# Designing a nanobody against a sulfur carrier protein

The target is the molybdopterin synthase sulfur carrier subunit from Acetobacter.

Target sequence: MSADVTVLYFAALRERMGRSRDILTLSENTRTVGALLMERRKVDPTLDAALSGPGTLRVAVNRQLSDLSAPVQAGDEVAVFPPMTGG

Starting nanobody, numbered sequentially: EVQLVESGGGLVQAGGSLRLFCAASGFTVSGYDMAWLRQAPGKRREWVALITTEGIKFYAKSVKDRFTISRDNAKNTVSLQMNSLKPEDTAIYFCAKEDYGEDTATVSWGQGTQVTVSS

In silico complex, binder last:
Amino acid sequence: MSADVTVLYFAALRERMGRSRDILTLSENTRTVGALLMERRKVDPTLDAALSGPGTLRVAVNRQLSDLSAPVQAGDEVAVFPPMTGG
Amino acid sequence: EVQLVESGGGLVQAGGSLRLFCAASGFTVSGYDMAWLRQAPGKRREWVALITTEGIKFYAKSVKDRFTISRDNAKNTVSLQMNSLKPEDTAIYFCAKEDYGEDTATVSWGQGTQVTVSS
Repeated sequence: MSADVTVLYFAALRERMGRSRDILTLSENTRTVGALLMERRKVDPTLDAALSGPGTLRVAVNRQLSDLSAPVQAGDEVAVFPPMTGG
Repeated sequence: EVQLVESGGGLVQAGGSLRLFCAASGFTVSGYDMAWLRQAPGKRREWVALITTEGIKFYAKSVKDRFTISRDNAKNTVSLQMNSLKPEDTAIYFCAKEDYGEDTATVSWGQGTQVTVSS
């Protein structure tokens, strides 16, 4: 019984991952989007590769566009989009 | 050639409404995530709203429940309905096509349309 967060992968990230979502467990050290993703990347090389590269990650919490410092709580939905570079 | 042309901006009183339109050519809007960004003077460009190819919509906290992004595939347009406008919404608004390449996404946007909200 754990504090779980649903992570949704969009666009090319979903294809790179080969799946559209993961269920990740919150801990004392993973109370922000950034921390949550950092911990998962340590054990998921596919996610680590998919989130690596130039550009800034775009994330949303419960359909609200946010950044990696955004807090997360049990039951939250975190959307992740590939890093972007743009002109 | 890919083109995005924003329109519908103008001067409006606080509390008022505007609807922005983005006419796309050279691609079909249904095939890409589409977004609205804005840039106020002296500020970074920020994402305002996003609609995915699946039709899922995302909004910045500052505009949630006031702005609605929509896509009209038949007209090849994207729109942004802006209600309950505030002076803080004053900015140049850009329509963006998000093209997700092999490693990173590439964003194309138009020249923008000015929205000015007076108090």

All structures and binding changes here come from computation, not from experiment.

## Mutant 1

Problem: What does T52V/V107L do to the starting nanobody?

Solution: It is predicted to boost binding and becomes the running best. V52 in CDR2 still rests against target F10, and L107 in CDR3 against target M84. Greasier side chains plausibly suit these nonpolar partners, though neither replacement is tested alone. Binder D103 also gains a salt bridge to target R16.

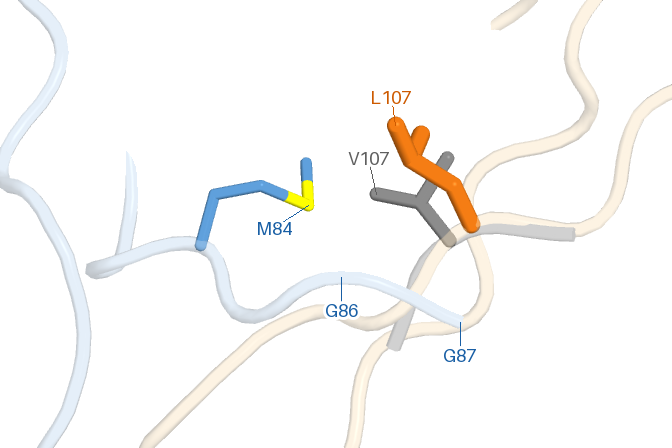
V107L beside target M84, G86 and G87, with the old side chain gray, the new one orange and target residues blue. Throughout, dashed lines are the polar contacts of just the one model drawn; the discussion ignores those that don't recur across predictions.

## Mutant 2

Problem: What follows when D33L removes a charge from CDR1?

Solution: Predicted binding rises, and L33 is carried forward. The aspartate only grazes target A11, whereas leucine settles against target A11 and F81. Covering this hydrophobic patch apparently outweighs losing the salt bridge between binder E98 and target R58.

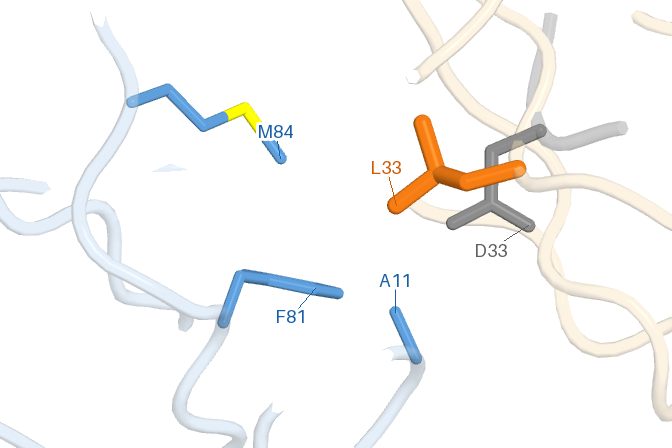
D33L with target A11, F81 and M84.

## Mutant 3

Problem: How does CDR2 respond to V52Y/E54W?

Solution: The pair is predicted to diminish binding sharply. In the running best, V52 touches target F10 and F81, and E54 forms a salt bridge with target R14. The mutant cannot be placed reliably on the target, so crowding and lost charge pairing are only possible explanations.

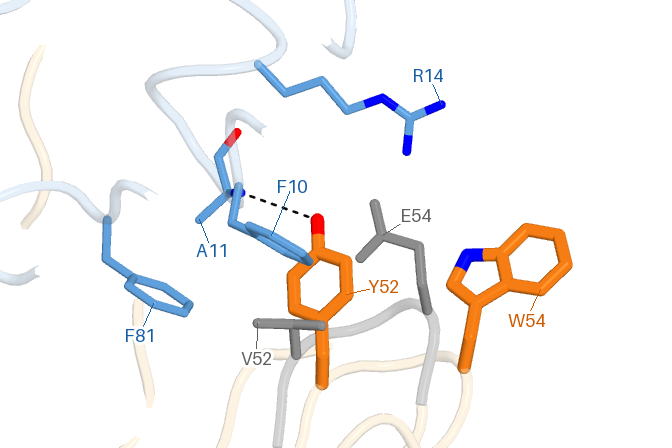
V52Y/E54W with target F10, A11, R14 and F81.

## Mutant 4

Problem: What about two polar replacements, I56D/A105S?

Solution: Together they boost predicted binding, and both join the running best. D56 in CDR2 keeps isoleucine's contacts with target F10 and R63 and adds a salt bridge to that arginine. In CDR3, S105 gains a hydrogen bond to target R16, as do the backbones of binder G101 and T104. Either replacement could be responsible.

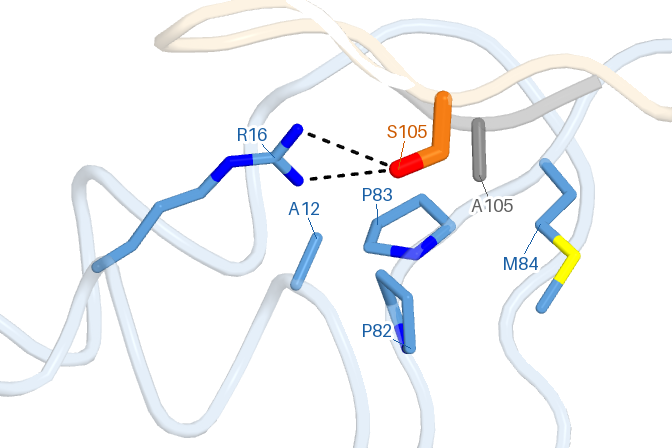
A105S with target A12, R16, P82, P83 and M84.

## Mutant 5

Problem: Which way does L50Y/T106V move binding?

Solution: It is predicted to diminish binding. Y50 in CDR2 retains contact with target L65 and F81 and adds a hydrogen bond to target R58, while binder position 106 stays peripheral. However, binder L33 and V52 lose packing, suggesting that the larger ring disturbs its neighbors.

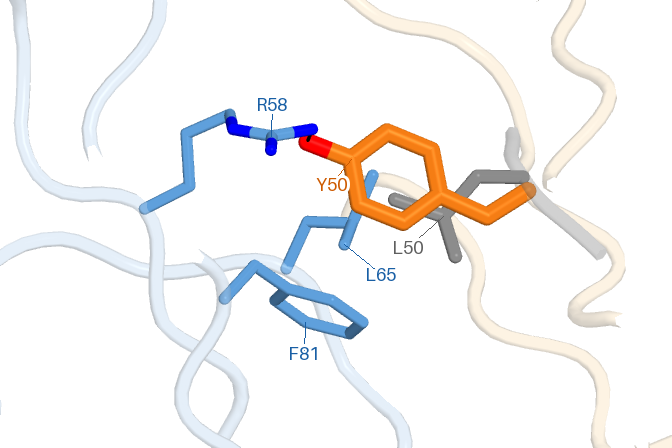
L50Y with target R58, L65 and F81.

## Mutant 6

Problem: What should we expect from F58I/S105T?

Solution: Modelled binding falls steeply. F58 in CDR2 spans target F10, A60, R63, L65, A79 and F81. Isoleucine picks up target Q64 but misses F10 and A79, perhaps because it lacks the broad ring. T105 also loses the hydrogen bond to target R16, so the blame may be shared.

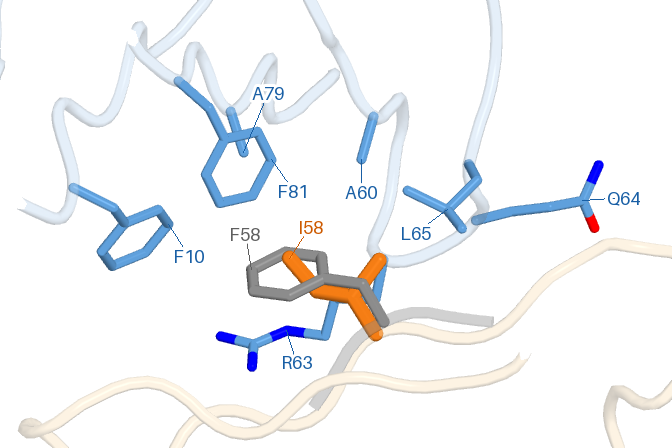
F58I with target F10, A60, R63, Q64, L65, A79 and F81.

## Mutant 7

Problem: How does Y59N/L107V compare with the running best?

Solution: Predicted binding is about the same, and neither replacement is kept. Binder position 59 bonds to target R63 and L65 through backbone atoms, which asparagine also supplies. V107 likewise preserves the backbone bond to target T85 and the packing against target M84.

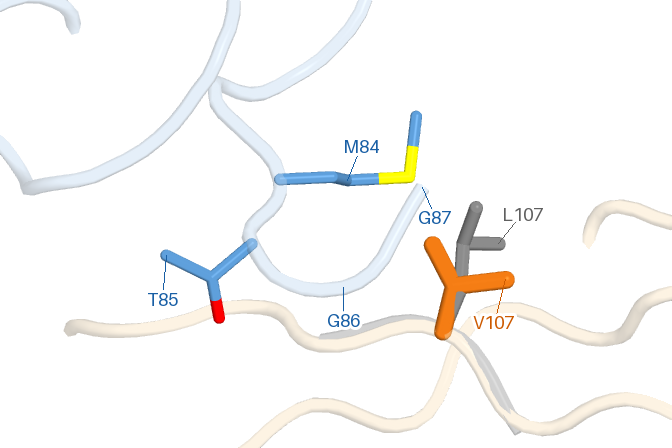
L107V with target M84, T85, G86 and G87.

## Mutant 8

Problem: What is the effect of K57L/S105A?

Solution: It diminishes computed binding. Binder position 57 hardly reaches target R63 with either side chain. Alanine at 105 lacks serine's hydroxyl and gives up the bond to target R16 and packing against target P82 and M84, making it the likelier cause.

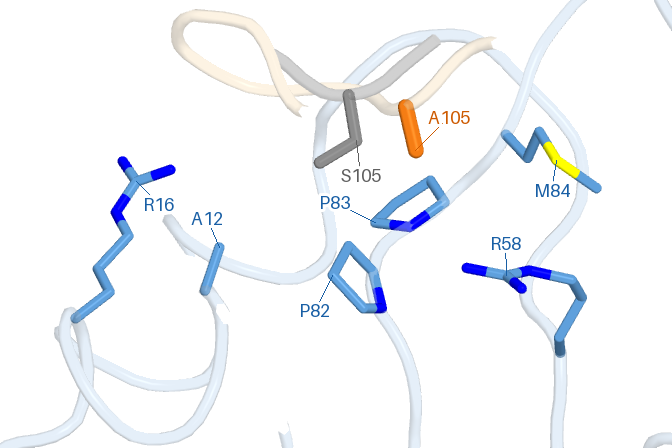
S105A with target A12, R16, R58, P82, P83 and M84.

## Mutant 9

Problem: Where does L33D/D56T take us?

Solution: A large loss of binding is predicted. D33 surrenders leucine's packing against target A11 and M84, and T56 loses contact with target F10 and the salt bridge to target R63. Given mutant 2, returning a charge to the hydrophobic patch probably contributes.

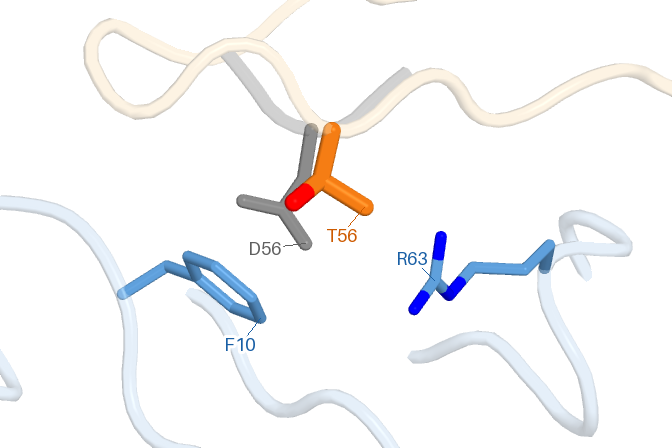
D56T with target F10 and R63.

## Mutant 10

Problem: What happens with V52T/D103Y?

Solution: Binding is expected to diminish. Threonine resembles valine in shape but is more polar, and it keeps contact with target F10 while losing F81. Y103 now leans on target R16, whose hydrogen bond to binder S105 disappears. Either change could explain the decline.

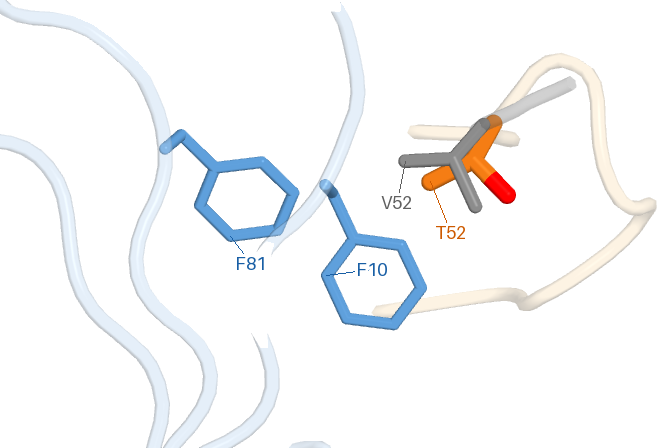
V52T with target F10 and F81.

## Mutant 11

Problem: What does S105I do on its own?

Solution: It greatly diminishes predicted binding. Isoleucine still meets target P82 and M84, but its side chain cannot hydrogen-bond to target R16. The backbones of binder G101 and E102 release that arginine too, suggesting that a small hydroxyl-bearing residue helps organize the loop.

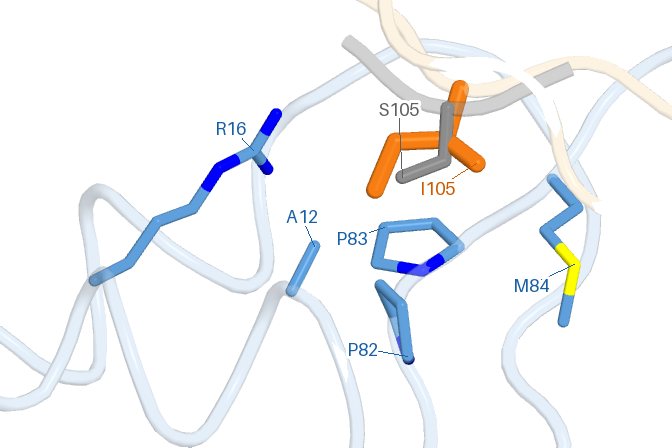
S105I with target A12, R16, P82, P83 and M84.

## Mutant 12

Problem: How does CDR3 take T104E/L107M?

Solution: This mutant is predicted to diminish binding. E104 retains contact with target R16 and P54, and M107 with target M84 and T85. Binder S105 slips off target M84, but otherwise the contacts offer little explanation.

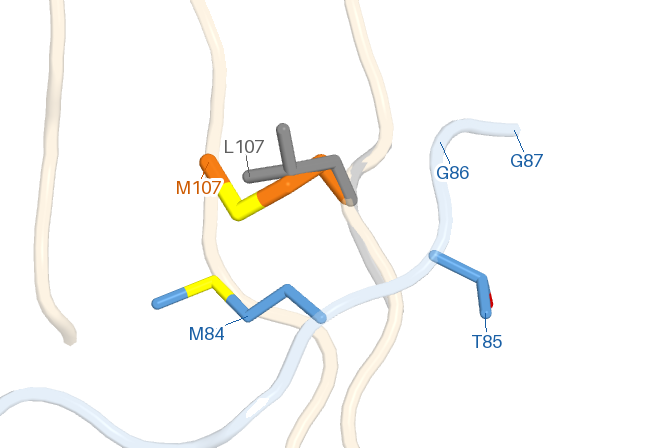
L107M with target M84, T85, G86 and G87.

## Mutant 13

Problem: What comes of combining D56T/L107V?

Solution: Computed binding hardly moves, and the running best stands. V107 still covers target M84, while T56 loses target F10 and the salt bridge to target R63. That bridge therefore looks dispensable, which points toward L33D as the main trouble in mutant 9.

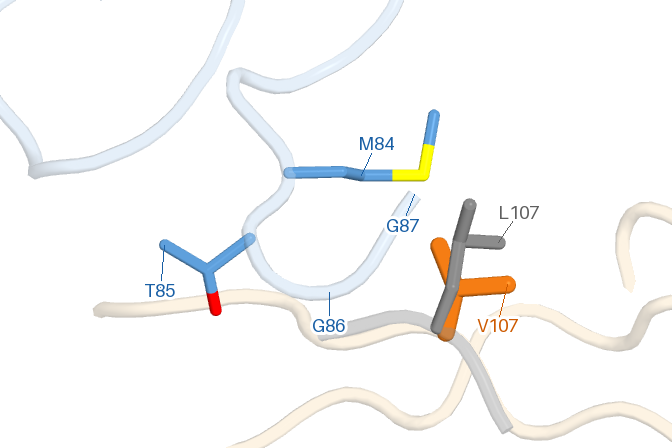
L107V with target M84, T85, G86 and G87.

## Mutant 14

Problem: What if S105A/T106S trims two adjacent side chains?

Solution: Predicted binding drops markedly. Binder position 106 remains marginal, but A105 loses the hydrogen bond to target R16. Backbone bonds from binder T104 to target R16 and from binder L107 to target T85 also vanish, so the pair may unsettle CDR3.

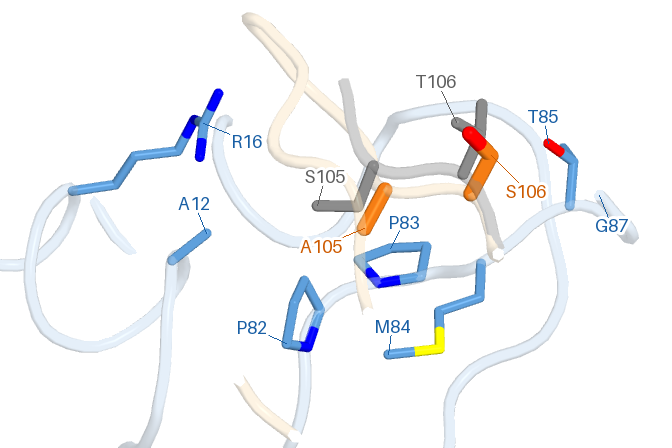
S105A/T106S with target A12, R16, P82, P83, M84, T85 and G87.

## Mutant 15

Problem: Does shortening an acidic side chain with E102D matter?

Solution: Binding is predicted to stay level, so E102 remains. Both residues bond to target R16 through their backbone, which presumably makes side-chain length unimportant.

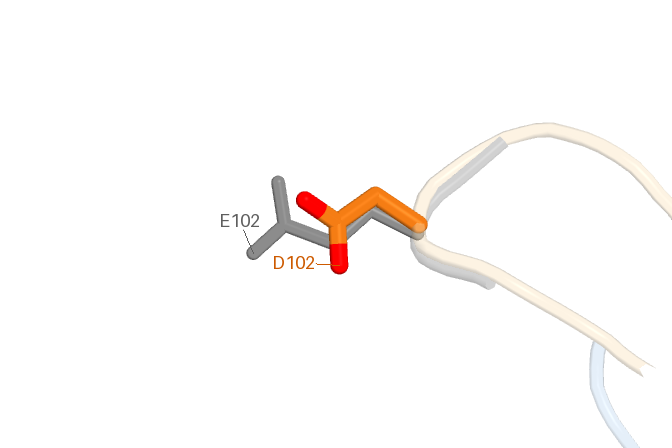
E102D, with no target residue near enough to draw.

## Mutant 16

Problem: How does G101N/S105T fare?

Solution: Modelled binding is essentially unchanged, and the pair is not adopted. N101 keeps the backbone bond to target R16. Unlike in mutant 6, T105 also bonds to that arginine, as serine does. Threonine thus seems tolerable, casting more suspicion on F58I in that earlier loss.

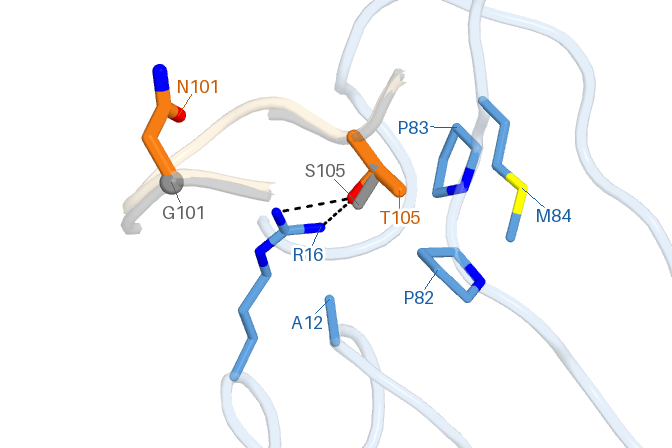
G101N/S105T with target A12, R16, P82, P83 and M84.

## Mutant 17

Problem: What does D56E/Y100R bring?

Solution: Predicted binding holds steady, as does the running best. E56 preserves the salt bridge to target R63. R100 in CDR3 stays against target A12 and adds a salt bridge to target E15, perhaps offset by contacts lost at binder L33 and E102.

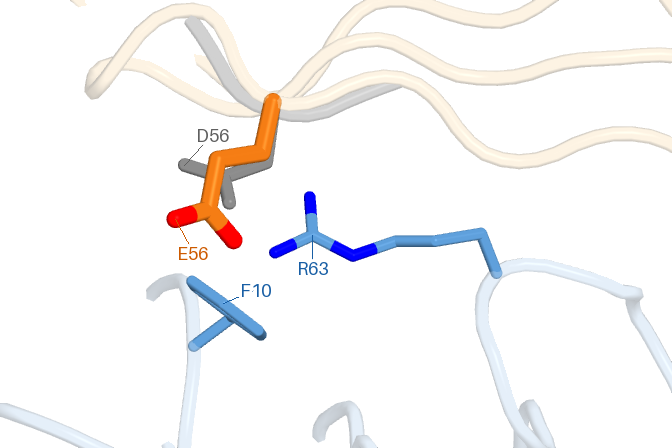
D56E with target F10 and R63.

## What this target wants

The overall best is mutant 4, carrying D33L/T52V/I56D/A105S/V107L. It is predicted to bind far better than the starting nanobody, with a confidently modelled interface.

Final sequence: EVQLVESGGGLVQAGGSLRLFCAASGFTVSGYLMAWLRQAPGKRREWVALIVTEGDKFYAKSVKDRFTISRDNAKNTVSLQMNSLKPEDTAIYFCAKEDYGEDTSTLSWGQGTQVTVSS

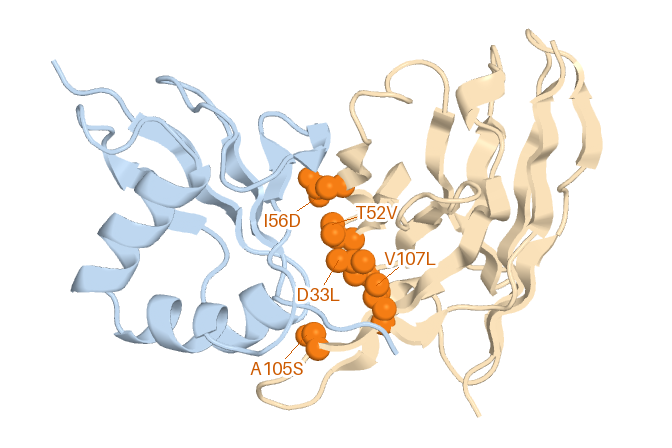
The final complex, with the target pale blue, the binder pale orange and side chains that differ from the start as orange spheres.

The predictions favor nonpolar cover over target F10, A11, L65, F81 and M84. The binder supplies it with aromatic F58 and aliphatic L33, L50, V52 and L107, although valine also appears acceptable at 107.

Around that patch, they favor a small hydroxyl side chain at binder position 105, bonding to target R16 alongside the CDR3 backbone. Binder E54 and D56 pair with target R14 and R63, though the latter bridge seems optional. Binder positions 59, 101 and 102 work through their backbones and tolerate the replacements tried.

The predictions argue against aspartate at binder position 33 and isoleucine at 105. Less certainly, since these come in pairs, they also disfavor alanine at 105, threonine at 52, bulky rings at 50, 52 and 54, and removing the ring at 58.